# A nanobody on the helix and strand of poxvirus glutaredoxin-1

The nanobody in this design covers a patch of poxvirus glutaredoxin-1 where a helix lies alongside a beta strand. Hydrophobic side chains line the seam between them, the strand offers backbone groups for hydrogen bonding, and the connecting loop is rich in arginine and lysine.

Target sequence: MAQKFVTDKIKEDRITLFIKEGCPFCKRAIDFLTQRQFRKYKLSIYDIAEFKQEHELRDYFYTSTGANTVPRIFIGLTSIGGYSDMIELYQTGELYDMISVAKC

Starting nanobody: EVQLQASGGGFVQPGGSLRLSCAASGSTDDINFIGWFRQAPGKEREFVSAILWDGGSFSYYADSVKGRFTISRDNSKNTVYLQMNSLRAEDTATYYCAPIGEGLFGLSYDYWGQGTQVTVSS

Co-folded model of the target and the binder:
């Protein structure tokens, strides 16, 4: 059920964020990915409150991506982790490479 | 480029309701969020609400309208709506919709279209 929720929403052609309302790092991730330099890439955003059993979804994130925190960020079908992970990839130049590979 | 046209304004009494529409035409490939903004005479423009154009159900509201206004979209009509309930005199303004230009929380946008007037008066 949690796996299906996530796999139904991530797609090869876009960046997908799983967030929770009120989360400061979720706001930062959204603000970063909506800047002009990323505007042409498709962006999907889902609040984990959409899933009835939140703790089951967080357990799935832990086993599948290594952390149960939000934001959870996917470039195409590949997890890149959370906000700090994304910023590190950006600072090394690797984030754009991953976006290009994912056909975003 | 995208063309956005706001409509649906009118006159209502305090406590009343209106639904605004923002119809999109042209290319929408380069937009993430569409936002509603308003400006009353003699005041600065202010952010009202924004919704993710394509990619889930995420939306965001200014504190002044949270709980009273609901933003939504209809993908089959390329239209974003703003349902305004429990209207107050201070909601009187010209309302505009625009794509967000420089990050959602940066509150910048690429252009103004024509707005639609909302007047709340007893």
């Amino acid at each position: 059920m949690a796996q299906k929720f996530v796999t139904d929403k991530i797609k090869e052609d876009r960046i997908t964020l799983f967030i929770k309302e009120g989360c400061p790092f979720c706001k930062r991730a959204i603000d970063f990915l909506t800047q002009r330099q990323f505007r042409k890439y498709k962006l999907s955003i889902y609040d984990i409150a959409e899933f009835k059993q939140e703790h089951e979804l967080r357990d799935y994130f832990y086993t599948s991506t290594g952390a149960n925190t939000v934001p959870r960020i996917f470039i195409g079908l590949t997890s890149i982790g959370g906000y700090s992970d994304m910023i590190e990839l950006y600072q090394t130049g690797e984030l754009y490479d991953m976006i290009s590979v994912a056909k975003c | 480029e995208v063309q956005l046209q706001a409509s649906g304004g009118g006159f209502v009494q305090p406590g009343g309701s209106l639904r605004l529409s923002c119809a999109a035409s042209g290319s929408t490939d380069d937009i993430n969020f569409i936002g509603w903004f308003r400006q009353a005479p003699g005041k600065e423009r202010e952010f009202v609400s924004a919704i993710l154009w394509d990619g889930g159900s995420f939306s965001y509201y200014a504190d002044s309208v949270k709980g009273r206004f609901t933003i939504s979209r209809d993908n089959s009509k390329n239209t974003v709506y703003l349902q305004m309930n429990s209207l107050r005199a201070e909601d009187t303004a010209t309302y505009y919709c625009a794509p967000i230009g420089e990050g959602l929380f940066g509150l910048s946008y690429d252009y103004w279209g024509q707005g639609t007037q909302v007047t709340v008066s007893s």

Residues are numbered sequentially along each chain, without an antibody numbering scheme. The target's helix carries K27, I30, D31 and T34, its loop R36 and R39, and its strand L43 through D47. The nanobody's CDR1 reaches the seam and loop, CDR2 follows the strand, and CDR3 covers the helix and part of the loop.

All structures and binding effects here are computed, not measured, and may be mistaken. Every substitution is in the nanobody, and each variant is compared with the parent sequence, the best design up to that point.

## The seam and the basic loop

The first variant combines F33V in CDR1 with G55I in CDR2, and comes out behind in the prediction. F33 spans the target's I30, T34 and I45, whereas the smaller valine reaches only T34. Isoleucine at 55 rests against target K42 but gives up the glycine's backbone hydrogen bond with I45. CDR3 also loses its polar contacts with target R39. Either substitution could be responsible.

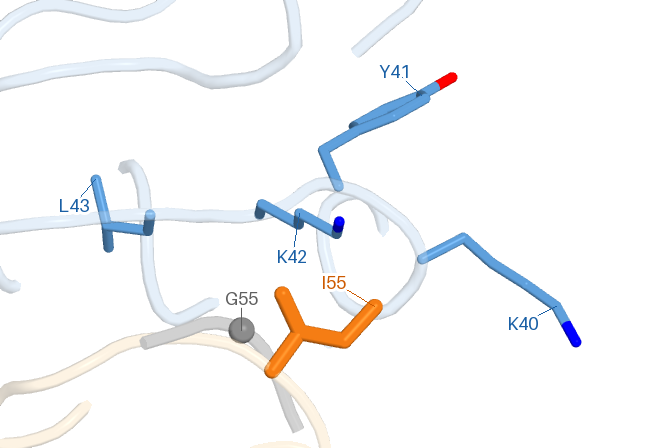
G55I near target K40, Y41, K42 and L43, with the old binder laid onto the new pose, the old side chain in gray, the new in orange and target residues in blue. In every panel, a dashed line is a polar contact in that particular model; the text goes by what most predictions agree on, which may be fewer bonds.

G101I, in CDR3, is predicted to stabilize the complex. The glycine's backbone bonds to target R39, while the isoleucine's pairs with the backbone of R36. In CDR1, N32 gains hydrogen bonds to the backbone of target Y41 and L43, although the binder's D110 loses its salt bridge with R39. A side chain at 101 may help seat the nanobody against the loop. G101I joins the parent sequence.

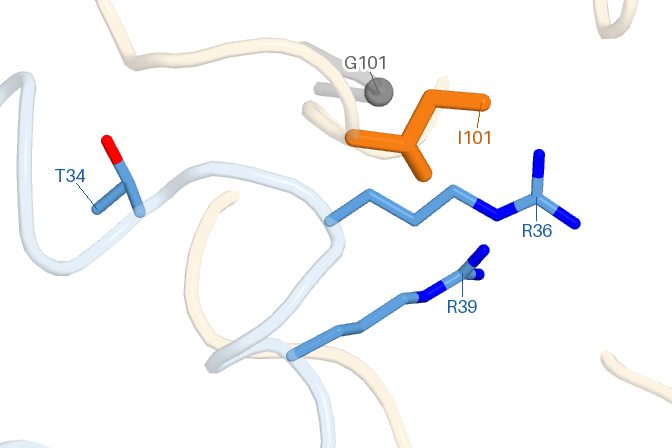
G101I with target T34, R36 and R39.

## Along the strand

D29Q, N32I and L52R together fall far behind in the prediction, and the model cannot place this variant reliably. In the parent, D29 has no lasting contact, N32 bonds to the target's backbone, and L52 lies against target S44 and I45. Isoleucine cannot make asparagine's side-chain hydrogen bonds, and arginine brings bulk and charge to a hydrophobic spot. Both are plausible causes.

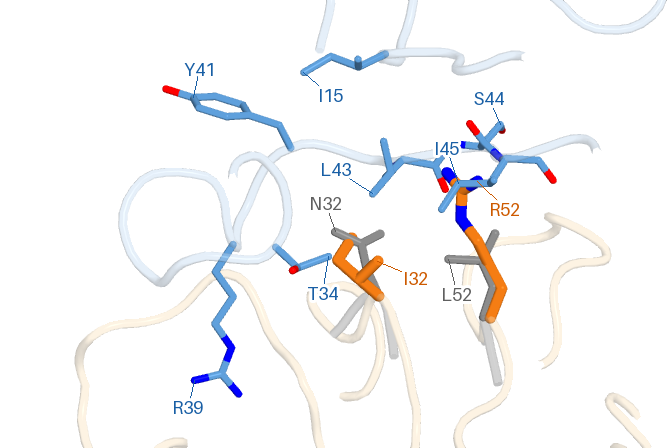
N32I and L52R laid onto the earlier design's pose, near target Y41, L43, S44 and I45.

G55M alone is predicted to destabilize the complex greatly. The methionine reaches target K11, and the bond from position 55 to the I45 backbone disappears. The binder's S57 picks up bonds to I45 and E50, but N32 loses its hold on Y41 and L43. Making room for a side chain here seems to disturb the fit as far away as CDR1.

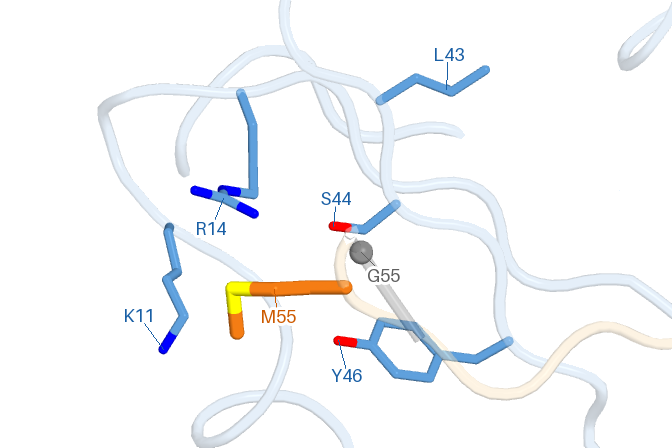
G55M with target K11, R14, L43, S44 and Y46.

Pairing G55M with G106S in CDR3 also comes out behind in the prediction. Methionine now leans on target R14, again without the I45 bond, but N32 keeps its contacts. The loss is smaller than with G55M alone, so the serine appears to soften it. The contacts do not show how, since neither glycine nor serine at 106 engages the target steadily here.

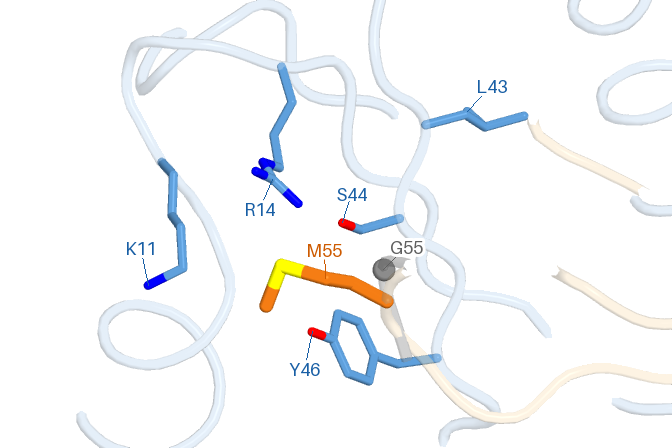
G55M beside target K11, R14, S44 and Y46.

L52Q with G106S is predicted to destabilize the complex. Glutamine keeps leucine's contact with target I45 and adds hydrogen bonds to the backbone of L43 and I45, while S106 now bonds to target D31. S57 takes over the strand pairing from G55. However, the binder's F33 slips off I30 and N32 no longer nestles against L43, and that lost packing may outweigh the new bonds.

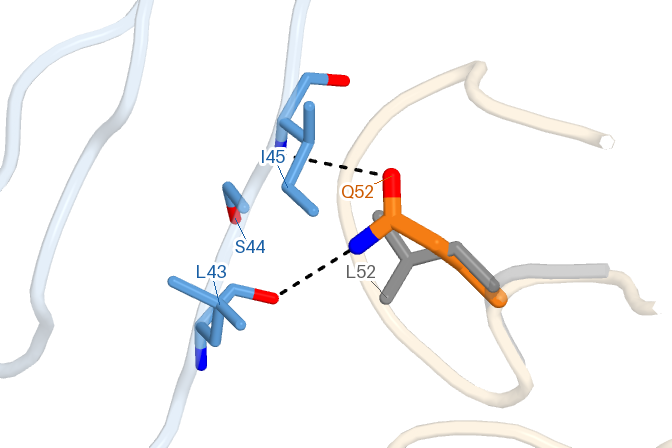
L52Q with target L43, S44 and I45.

## The helix face and the seam

L107G, in CDR3, leaves the prediction about level, and the parent sequence stays. Neither residue has a persistent contact with the target, which probably explains why the side chain is dispensable. Nearby, the binder's F105 replaces F33 against target I30, and G106 gains a backbone bond to D31.

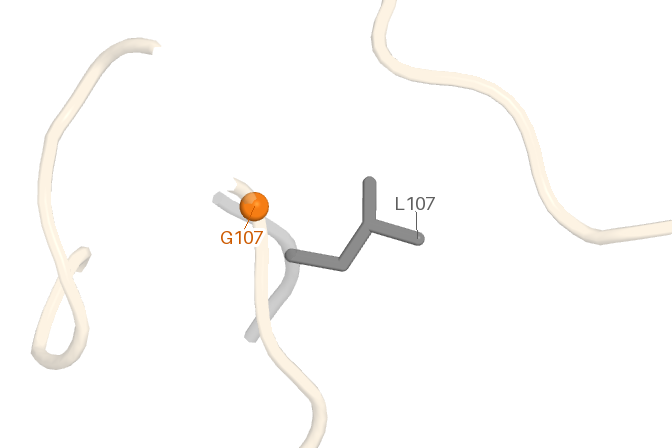
L107G, with no target residue close enough to be drawn.

The variant with F58G in CDR2 and E102H in CDR3 lands far behind in the prediction, with no trustworthy bound structure. The parent's F58 covers target I19, I30 and I45, the hydrophobic center of the seam, while E102 only skims T34, Q35 and R36. Removing the ring is the likelier cause, though the substitutions are not tested separately.

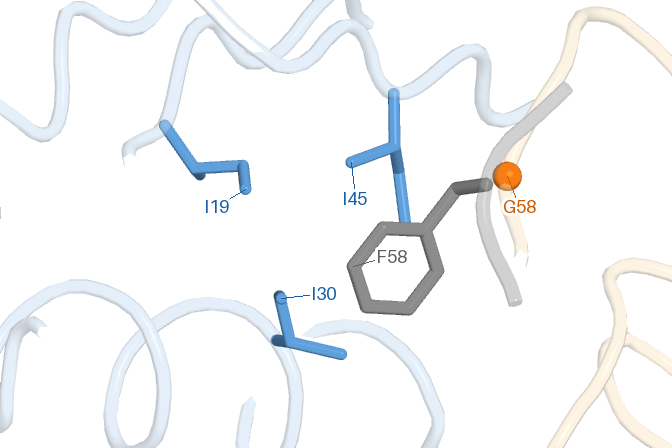
F58G with target I19, I30 and I45.

## The strand edge and its basic neighbors

N32H with D54L comes out behind in the prediction. Histidine touches target T34, R39 and L43 but does not reproduce asparagine's bonds to the backbone. Leucine at 54 gives up a salt bridge with target K42 and merely grazes L43. Both trade a specific polar interaction for less specific contact, and the binder's I101 loses its bond to R36 as well.

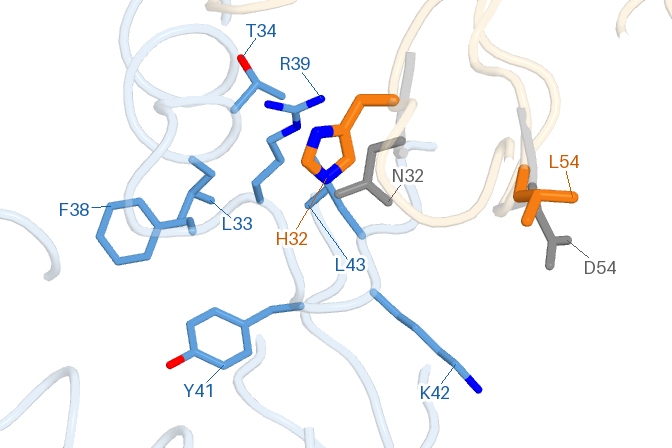
N32H and D54L with target T34, R39, Y41, K42 and L43.

G55E and S57D are predicted to destabilize the complex by a wide margin. Glutamate forms a salt bridge with target R14, but the glycine's bond to I45 is gone, as are N32's contacts with Y41 and L43. Position 57 stays at the fringe of the interface with either residue, and an aspartate there may sit poorly near target E50.

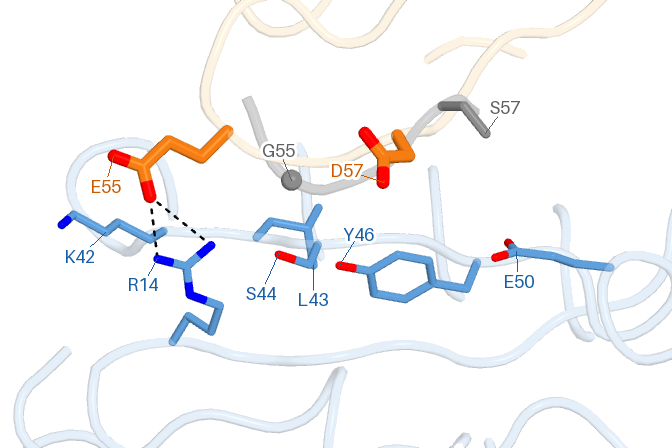
G55E and S57D with target R14, S44, Y46 and E50.

On its own, L52Q comes out far behind in the prediction, and no dependable pose emerges. It replaces the leucine lying against target S44 and I45 with a polar amide, which is costly to bury unless it finds hydrogen-bond partners. The milder loss when G106S accompanies it suggests that glutamine needs support elsewhere to settle onto the strand.

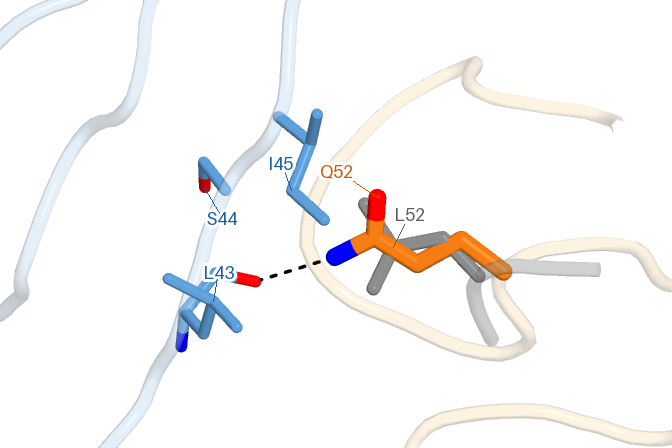
L52Q beside target L43, S44 and I45.

D30L, in CDR1, is predicted to destabilize the complex. The aspartate only brushes target R39 and K40, and leucine makes closer contact with R39. Yet N32 shifts toward target T34 and lets go of Y41 and L43. That shift, or the removal of a negative charge beside a basic loop, could account for the loss.

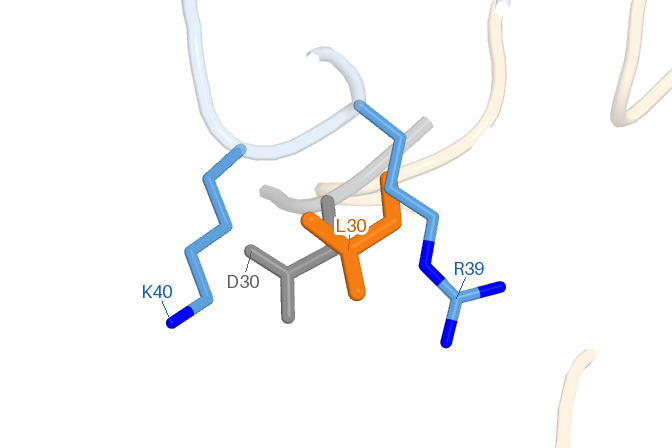
D30L with target R39 and K40.

Three adjacent CDR2 substitutions, D54Y, G55D and G56K, put the next variant far behind in the prediction. Tyrosine forfeits the salt bridge with target K42, and neither it nor the lysine finds a stable partner. D55 bonds to target R14 and S44 instead of the I45 backbone, and N32 again leaves Y41 and L43. As with G55E, reaching R14 does not appear to repay the disruption.

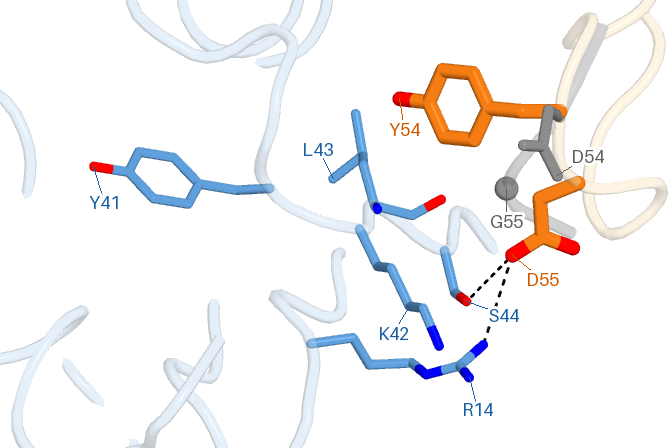
D54Y and G55D near target R14, K42, L43 and S44, with the old binder laid onto the new pose.

## Where the three CDRs meet the target

F33L, L52Q and G106S together come out ahead in the prediction. L33 touches only target T34, where phenylalanine also reaches I30 and I45. Q52 bonds to the backbone of L43 and I45 while retaining leucine's packing, and S106 bonds to D31. The strand pairing moves from G55 to S57, which also bonds to target E50, and G56 gains a bond to Y46.

This variant differs from the earlier L52Q and G106S pair only by F33L, so the leucine makes the difference in this setting. Perhaps its smaller size leaves room for glutamine to settle, as N32 now keeps its packing against L43. All three substitutions enter the parent sequence.

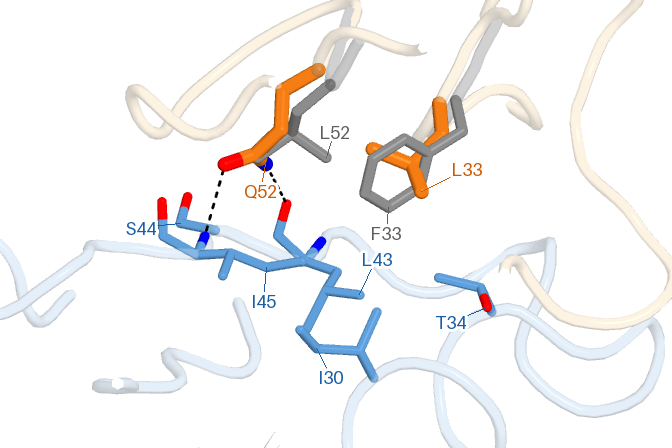
L52Q and F33L with target I30, T34, L43, S44 and I45.

## The basic loop

D30E with I101W is predicted to stabilize the complex further. In the current parent, D30 lies against target R39 and K40, with a backbone bond to R39. The longer glutamate keeps the packing and forms a salt bridge with R39 in place of that bond. Tryptophan preserves isoleucine's backbone bond with R36 and extends its packing from R39 to both arginines, which offer good surfaces for an aromatic ring. Both substitutions are carried forward, with their separate shares unresolved.

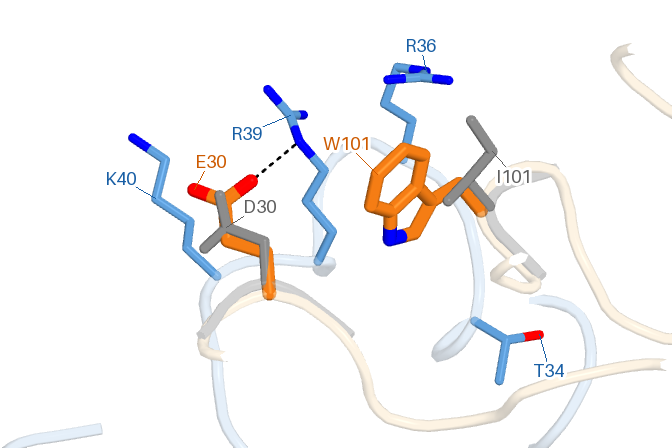
I101W and D30E with target T34, R36, R39 and K40.

D29N makes essentially no difference to the prediction and is not kept. Aspartate and asparagine alike make only glancing contact with target R39, so this charge seems too peripheral to matter.

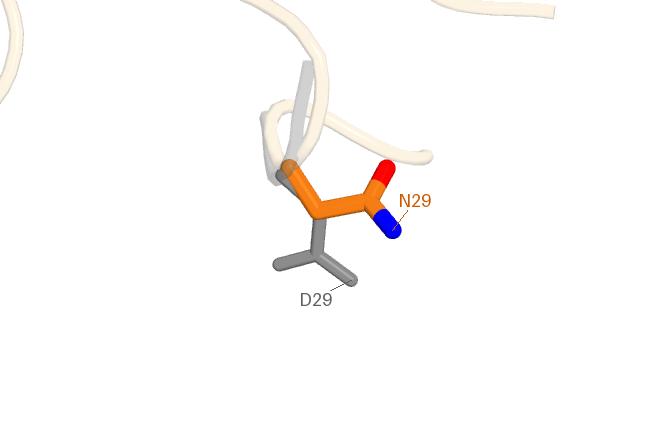
D29N, with no target residue near enough to be shown.

W101G is predicted to destabilize the complex severely. Glycine retains the backbone bond with target R36 but loses the ring's packing against R36 and R39. The binder's E30 also loses its salt bridge, S57 leaves target Y46, and F58 leaves I19. Because the backbone bond survives, the side chain itself appears to be what supports this region.

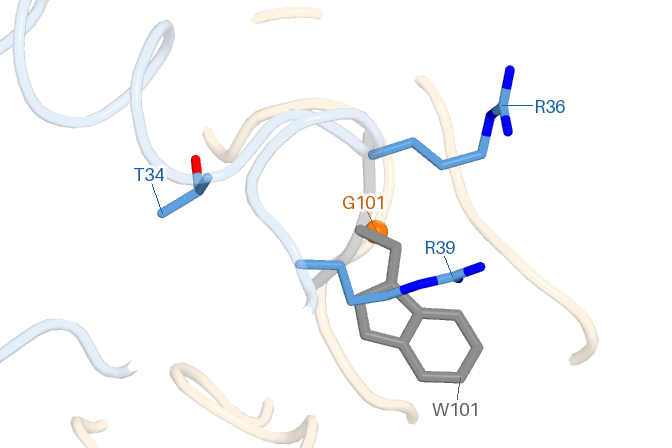
W101G with target T34, R36 and R39.

## The interface as a whole

The best design carries D30E, F33L, L52Q, G101W and G106S relative to the start. It comes out far ahead of the starting nanobody in the prediction, with a confidently modelled interface.

Final nanobody: EVQLQASGGGFVQPGGSLRLSCAASGSTDEINLIGWFRQAPGKEREFVSAIQWDGGSFSYYADSVKGRFTISRDNSKNTVYLQMNSLRAEDTATYYCAPIWEGLFSLSYDYWGQGTQVTVSS

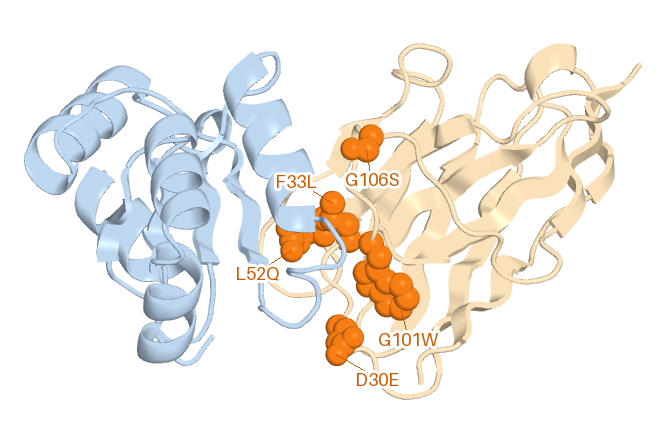
The whole final complex, with the target in pale blue, the binder in pale orange and the side chains that differ from the start as orange spheres.

At the target's basic loop, the predictions favor a large side chain at binder position 101, with tryptophan covering R36 and R39 in the best design. Acidic residues surround it: E30 pairs with R39, and E102 and D110 with R36. Across the seam and helix they favor hydrophobic cover, with the binder's F58 over target I19, I30 and I45, and its L104 and F105 against I30. The binder's S106 adds hydrogen bonding to target D31.

Along the strand, the predictions favor hydrogen bonds to the target's backbone, from the side chains of N32 and Q52 and the main chain of positions 56 to 58. Q52 pays off only in the company of L33 and S106, so these are best treated as a set. Positions 29 and 107 tolerate the substitutions tried.

The changes to avoid, on these predictions, are adding a side chain at G55, stripping the one at 101, and putting leucine in place of the acid at 30. Variants that replace N32, D54 or F58 also fall behind, though always alongside other substitutions. A new salt bridge or extra packing does not appear to compensate for pulling N32 off the target's backbone.